Target, a transglutaminase-like domain-containing protein from Flavobacterium: MTKDEINLILKRRIKNGDEFNHLIEKPKNQKVKLQSGDTFYSVSIMSKWAKTFYKQVAKLSLILKGNTIKETCDKVHYFLFYDIQYQADGVTQNIRSPANSWFNRRDGIDCKSYSIFASCVLLNLGIKHYIRQIKQPNFNPKQYTHVYVVVPNNQVSGKLEDGYCVIDGTVQSNKEPNYTDKKDVFMSLKLPHIGLNCPAPKKGLKGTPRKTKRSTTIKKSSNQTRERFPF

Starting design, an 84-residue minibinder: MGLNHRLKVTTSKEDGIATADIEVTDLDTGEVGTATIVADGNIQTLKYYNPDGNLQLTLENEFGDDATDDDRQIIYDFFLDVLL

Structure prediction before any mutation:
């Protein structure tokens, strides 16, 4: 399916939305363009972006809070679908902070940026959730081609087996799309480590959990947090 | 937290363009990846090459004029937090 065909299906009429401008911080960082990398790198960037920028929508999150998990998910979905335009990314993937998505909402965003926005709202509300990436039977079934947010109904356990809500701002229905495979990433203030050679799991090997130790036993080049990039 | 790694970072600035060359060694496996970050005004571009020598990740970010020096570390911090 071409970019133009996807846009024809998913573009919609959106509201003006200017009444929300005061509830969203203006962006200091525009967006990240991911010009190469697989879906796993995309979700890792999404986790970093959501963790870094979620406060941009702190005030908006209070307006979108409902009385139940389901009501909150429905309000977030409604806002995303009706106030932010869809635009399919091309070869270059655009990964936006929520403020960047909002202030460019008429140009449009895709599933990654919708998911970051939803995740940022939920982080402000202290709601456990996952970013779910899926393989779709009607697209390239060997690749993860879509991403959205799932929110467990049981916020005490945080487990999805007791039911969950979907937030997918790319479609009018909060109904979960069909998929042949999925991966869920728990949204947390700690980022997942992906390793030097881990764009995708290799056949016959599972992804190895990160070691949690910090190495201080080497000569670090002095350089992680001490040597600032000279821009 | 990251894996057990060594970073070697070499920085330079020439004609208003800043560059960081980053060598990352996984001390458990001995594998070495490399990255380059180029800052040209408000545009920063990161390229990461895996130990097999393949370009594995290209990032570009545009900053607003009001971004602070701390804000402008986000691509470098992303590389450290996500890859390591």
């Amino acid at each position: 399916m071409t970019k133009d065909e996807i846009n024809l299906i998913l573009k919609r009429r959106i509201k003006n939305g200017d009444e929300f401008n005061h509830l969203i911080e203006k962006p200091k960082n525009q967006k990240v363009k991911l010009q190469s990398g697989d879906t796993f790198y995309s979700v890792s960037i999404m986790s970093k972006w959501a963790k870094t920028f979620y406060k941009q929508v702190a005030k908006l999150s209070l307006i979108l809070k409902g009385n139940t998990i389901k009501e909150t998910c429905d309000k977030v979905h409604y806002f995303l679908f009706y106030d932010i335009q869809y635009q399919a990314d091309g070869v270059t993937q655009n990964i936006r902070s929520p403020a960047n998505s909002w202030f460019n909402r008429r140009d449009g965003i895709d599933c990654k940026s919708y998911s970051i926005f939803a995740s940022c709202v939920l982080l402000n509300l202290g709601i456990k959730h996952y970013i779910r990436q899926i393989k779709q039977p009607n697209f390239n079934p060997k690749q993860y081609t879509h991403v959205y947010v799932v929110v467990p109904n049981n916020q005490v356990s945080g487990k999805l087996e007791d039911g969950y809500c979907v937030i997918d701002g790319t479609v009018q229905s909060n109904k979960e799309p069909n998929y042949t495979d999925k991966k869920d990433v728990f949204m947390s203030l700690k980022l997942p480590h992906i390793g030097l050679n881990c764009p995708a799991p290799k056949k016959g090997l599972k992804g190895t959990p990160r070691k949690t130790k910090r190495s201080t036993t080497i000569k670090k080049s002095s350089n992680q947090t001490r040597e600032r990039f000279p821009f | 937290m990251g894996l057990n790694h060594r970073l070697k970072v070499t920085t330079s600035k020439e004609d208003g363009i800043a560059t960081a060359d980053i060598e990352v060694t996984d001390l458990d496996t001995g594998e070495v990846g490399t990255a380059t970050i180029v800052a040209d005004g408000n545009i920063q571009t990161l390229k990461y090459y895996n130990p097999d020598g393949n370009l594995q990740l290209t990032l570009e970010n545009e900053f607003g004029d009001d971004a602070t020096d701390d804000d402008r570390q986000i691509i470098y911090d992303f590389f450290l937090d996500v890859l390591l």

The site combined a target strand around K33 to Q35, a helix bearing I45, K48, W49 and F53, and the tail from R228 to F231. Binder strand 5 paired with the target strand, while the binder helix lay against the target's helix and tail. The starting design also reached target residues around I194 and L196. All structures and binding effects here were computed, and none was tested experimentally.

Trial 1 combined L3K, D71R and Q73S, and predicted affinity fell. In the binder helix, Q73 had rested against target R228, F229 and F231 and hydrogen-bonded to the F229 backbone; the short serine kept none of this. R71 also brought a positive charge near target K28. Either change could have hurt, while loop position 3 made no lasting contact before or after.

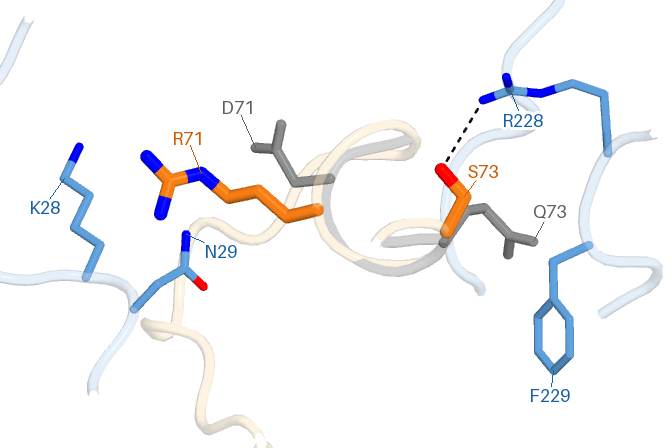
Q73S and D71R by target K28, N29, R228 and F229, with the old binder overlaid on the new pose (old side chains gray, new orange, target blue). Dashes in these pictures mark polar contacts in a single prediction; the text follows the consensus of the predictions, so the two can differ.

Trial 2, with P51I, L59Y and L84H, was predicted to bind far worse than the start and gave no reliable placement. Binder L59, on strand 5, had sat among target V32, L34 and I45, a hydrophobic patch that might not accept a larger, more polar tyrosine. But binder P51 had met target L196 and N197, and L84 had bonded to target H193, so the cause stayed open.

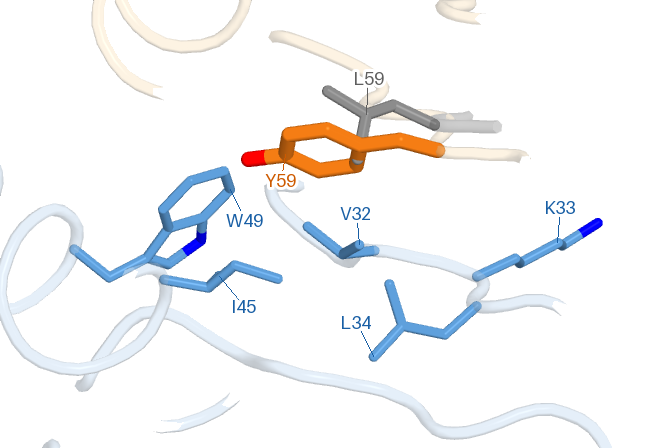
L59Y with target V32, K33, L34, I45 and W49.

In trial 3, H5R and N61D lowered predicted affinity. Binder N61, on strand 5, had hydrogen-bonded to the backbone of target K31. Aspartate lost that bond, plausibly because its side chain lacks the amide's donor. On strand 1, R5 only grazed target L196, where histidine had nestled.

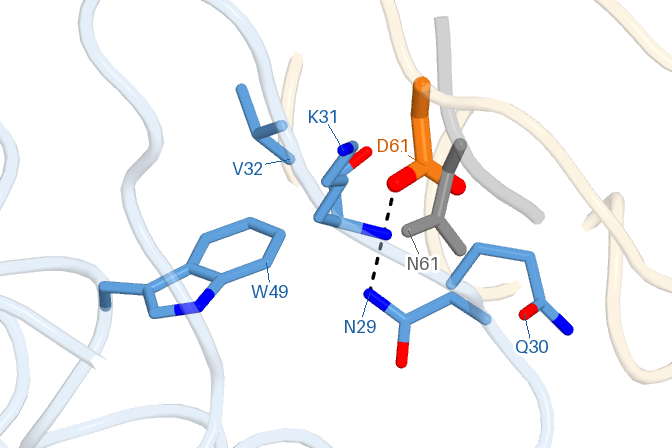
N61D with target N29, Q30, K31, V32 and W49.

Trial 4 introduced E62L and F63W, and predicted affinity fell sharply. Both binder positions, where strand 5 runs into a loop, had only brushed the target around N29. The variant could not be placed with confidence, and those faint contacts did not explain the loss.

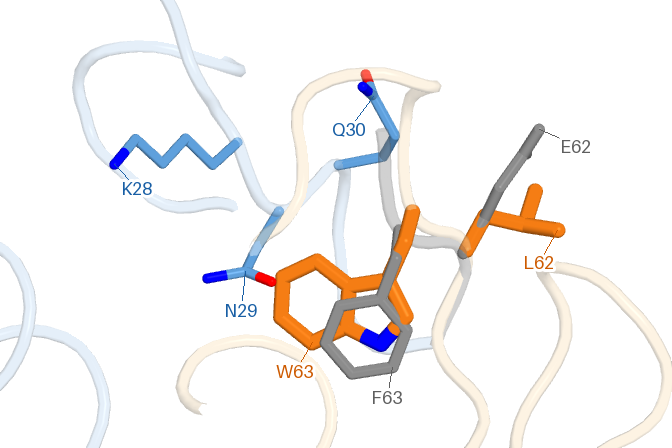
E62L and F63W overlaid on the earlier pose, by target K28, N29 and Q30.

With E62A, I74H and V82R, trial 5 was predicted to bind far worse, leaving no dependable pose. In the binder helix, I74 had lain against target W49, T52 and F53, and V82 against target I194. Polar or charged groups probably suited these greasy surfaces poorly, though no swap was tested alone.

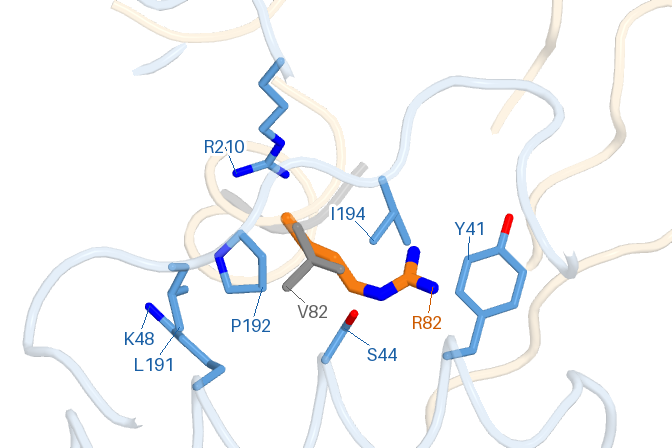
V82R overlaid on the earlier pose, by target Y41, S44, K48, L191, P192, I194 and R210.

Trial 6 made the single helix swap I75Y, and predicted affinity held about level. Isoleucine had scarcely reached target W49, whereas tyrosine met target W49 and F53 and hydrogen-bonded to N29. The binder shifted, however, and its A20 and I37 left target F229. Gains and losses may have cancelled, and the start remained the running best.

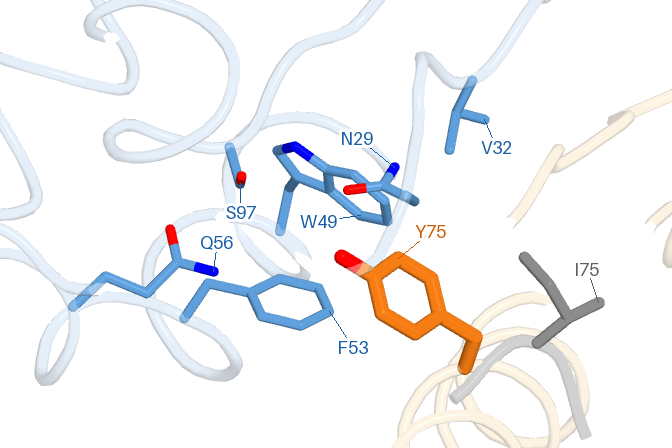
I75Y with target N29, V32, W49, F53, Q56 and S97.

Trial 7 tested V9K on strand 1, and predicted affinity rose sharply. Valine had grazed target S221, and lysine only grazed target E227. The pose moved, bringing binder T11 and A18 onto target F229 and binder D71 onto target K28, while binder A20 and I37 left F229. Attraction to the acidic E227 may have helped, but direct contact did not explain so large a gain. This became the running best.

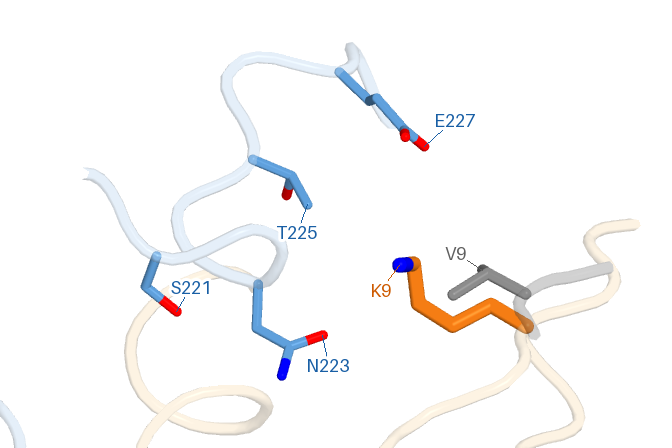
V9K with target S221, N223, T225 and E227.

Trial 8 added G64F and L84Q and was predicted to bind better. Both binder loop positions had made only glancing contact in the running best. F64 now laid a ring against target P27, K28 and N29, offering surface that glycine lacks, and Q84 hydrogen-bonded to target Q224. Either could have contributed, and both were carried forward with V9K.

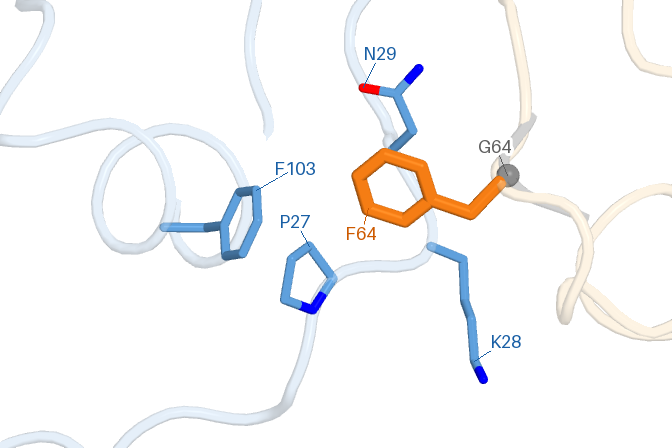
G64F with target P27, K28, N29 and F103.

Trial 9, F78S alone, brought a steep fall in predicted affinity. From the binder helix, F78 had covered target I45, K48 and W49; serine only skimmed W49 and T52. New hydrogen bonds from binder T58 to target S36 did not compensate, suggesting that this face of the target helix needed a large hydrophobic partner.

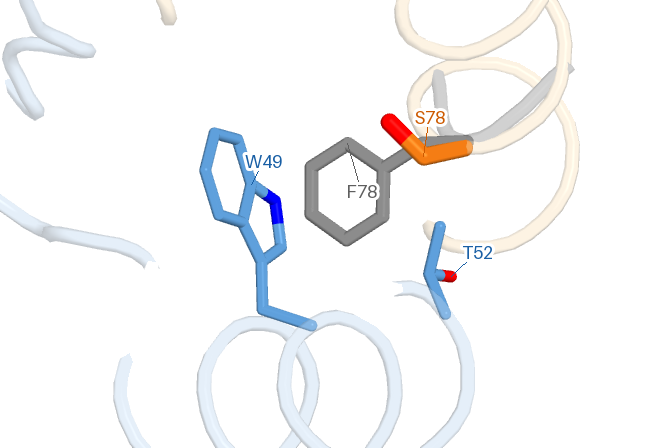
F78S by target W49 and T52, with the old binder overlaid on the new pose.

In trial 10, L59I and Y76F left predicted affinity about the same. On strand 5, I59 kept target V32 and L34 but lost I45. In the helix, F76 rested on target F229 as tyrosine had, so the hydroxyl appeared dispensable. Neither swap was kept.

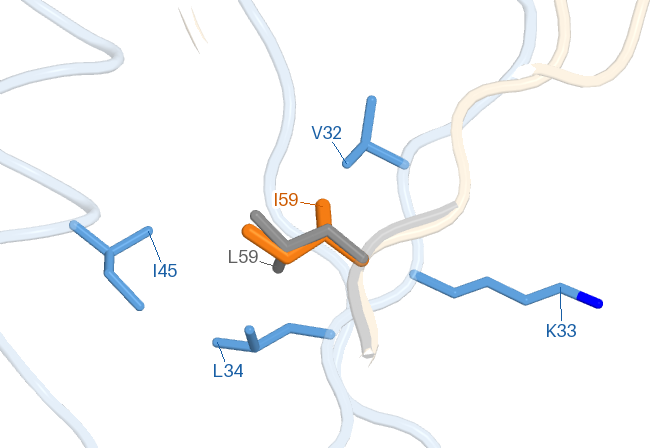
L59I by target V32, K33, L34 and I45, with the old binder overlaid on the new pose.

Trial 11 tried F63Y, which was predicted to bind about as well as the running best. Either ring in this binder loop only brushed target K28 and N29, and the added hydroxyl apparently found no partner. The running best stood.

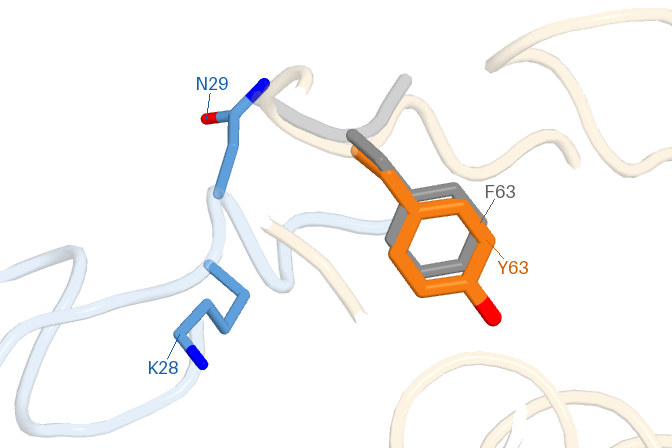
F63Y with target K28 and N29.

Trial 12 paired R72M with F78I in the helix; predicted affinity fell steeply, and no trustworthy pose emerged. Binder R72 had lain against target F231, and F78 against target I45, K48 and W49. As with serine earlier, isoleucine may have failed to replace the broad ring at 78, although R72M could have shared the blame.

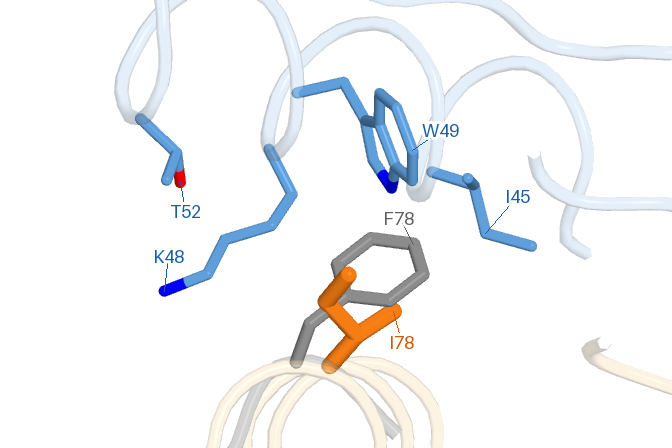
F78I with target I45, K48, W49 and T52.

Trial 13 made the helix swaps D71K, R72V and D81H and was predicted to bind far worse. With its placement uncertain, only the old contacts offered clues. Binder D71 had been near target K28, which might repel a lysine, and valine had less reach than arginine toward target F231. Binder D81 had made a backbone hydrogen bond to target K48. The effects could not be separated.

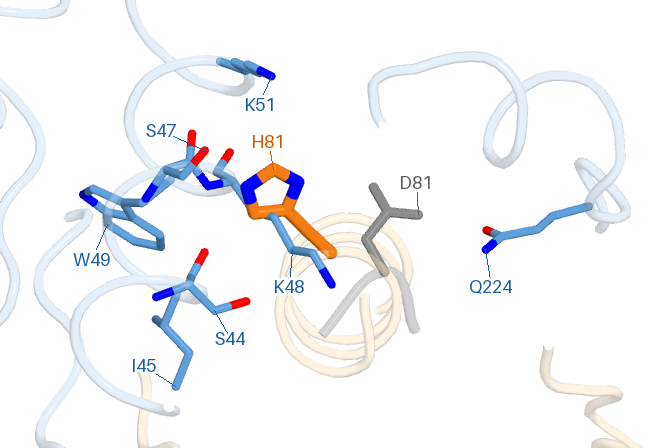
D81H overlaid on the earlier pose, by target S44, I45, S47, K48, W49, K51 and Q224.

Trial 14 brought in A18P, Q56D and N61V, and predicted affinity rose. On strand 5, Q56 had hardly touched the target, whereas D56 paired backbones with target G37 and hydrogen-bonded to the D38 and T39 backbone and the T39 side chain. A short carboxylate is well suited to accepting such bonds from a loop. Binder V61 gave up hydrogen bonds but sat against target N29 and V32, so an amide was evidently not essential there. On strand 2, P18 added target F231 to its F229 and P230 contacts. No swap could take sole credit, and all three entered the running best.

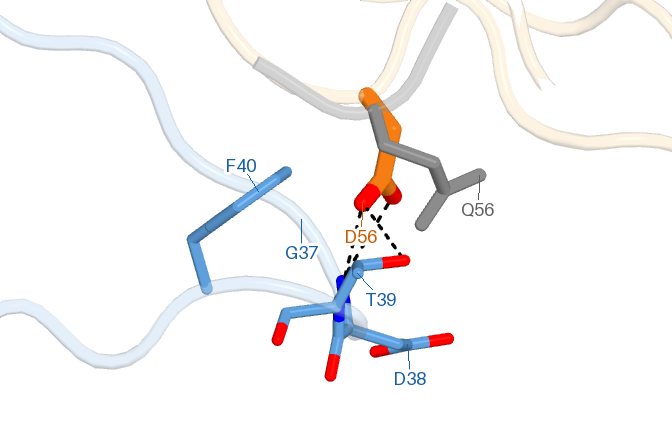
Q56D with target G37, D38, T39 and F40.

The loop swaps D66P and A67I gave trial 15 a lower predicted affinity. Binder D66 had formed a salt bridge with target K28, and neither new residue held a contact. Binder D71 picked up a bridge to K28 as the pose shifted, but binder L3 and H5 left target F40. The cost may therefore have come from repositioning as well as from the lost charge.

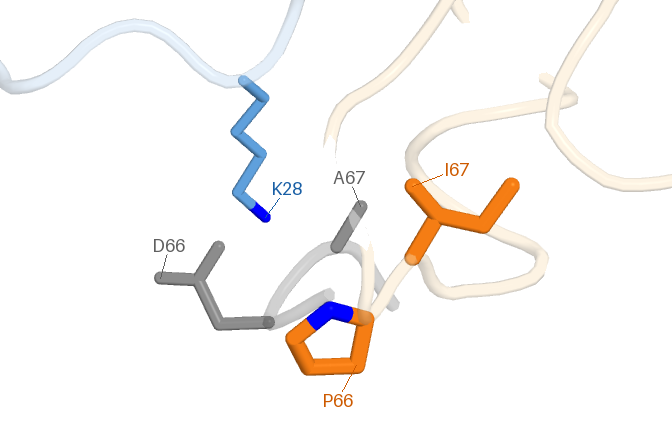
D66P and A67I with target K28.

Trial 16, I74V, made little difference to predicted affinity and was not kept. Valine still reached target F53 from the binder helix, suggesting that a slightly smaller hydrophobic group sufficed.

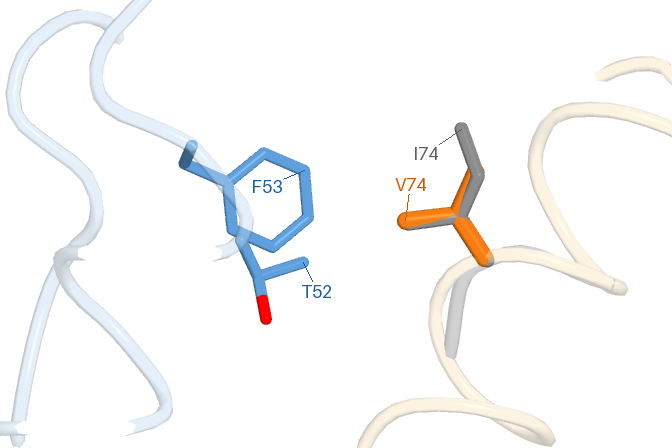
I74V with target T52 and F53.

Trial 17 combined V61S, F64D and R72K and was predicted to bind worse. Binder F64 had spread across target P27 to Q30 and paired backbones with K28. Aspartate barely engaged that loop, despite the lysine's opposite charge. S61 lost valine's snug fit against target N29 and V32, while K72 still met target F231. Lost nonpolar surface at 61 and 64 seemed the likeliest cause.

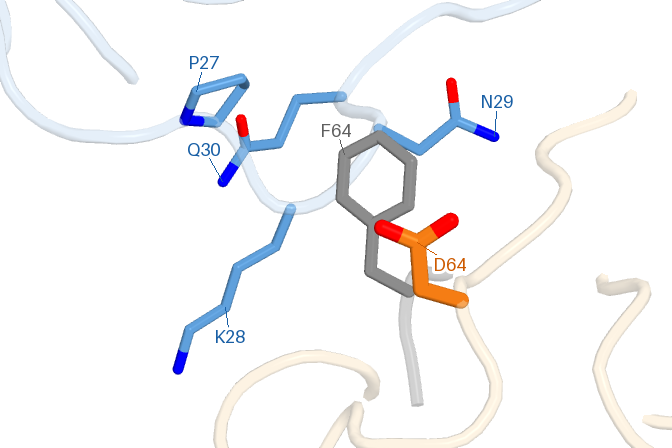
F64D with target P27, K28, N29 and Q30.

The overall best came from trial 14, carried V9K, A18P, Q56D, N61V, G64F and L84Q, and was predicted to bind far better than the start, with a confidently modeled interface: MGLNHRLKKTTSKEDGIPTADIEVTDLDTGEVGTATIVADGNIQTLKYYNPDGNLDLTLEVEFFDDATDDDRQIIYDFFLDVLQ

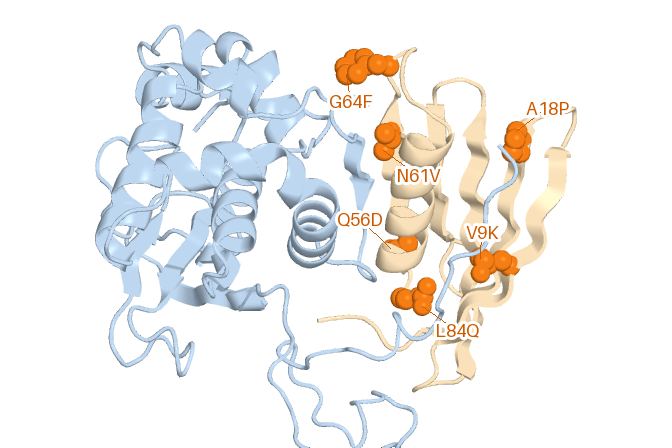
The final complex, with the target pale blue, the binder pale orange and side chains that differ from the start as orange spheres.

The predictions favored a binder strand paired along target Q30 to G37, with aspartate at binder 56 for the target's G37 to T39 loop, aliphatic residues at 59 and 61 near target V32, and glutamate retained at 60 opposite target K33. Around target K28, they favored an aromatic ring at binder 64 and acids at 66 and 71. Against the target helix, binder F78 had the clearest support, while position 74 accepted isoleucine or valine. The target's aromatic tail was held by binder T11 and P18, a long side chain at 72, glutamine at 73 and a ring at 76. Lysine at 9 gave the largest predicted gain, for reasons the contacts left unclear.

The predictions argued against shrinking binder F78. Less certainly, because the swaps came in groups, they also disfavored shortening Q73, placing a positive charge at 71, and putting tyrosine at 59, aspartate or serine at 61, aspartate at 64, proline at 66, or polar residues at 74 and 82.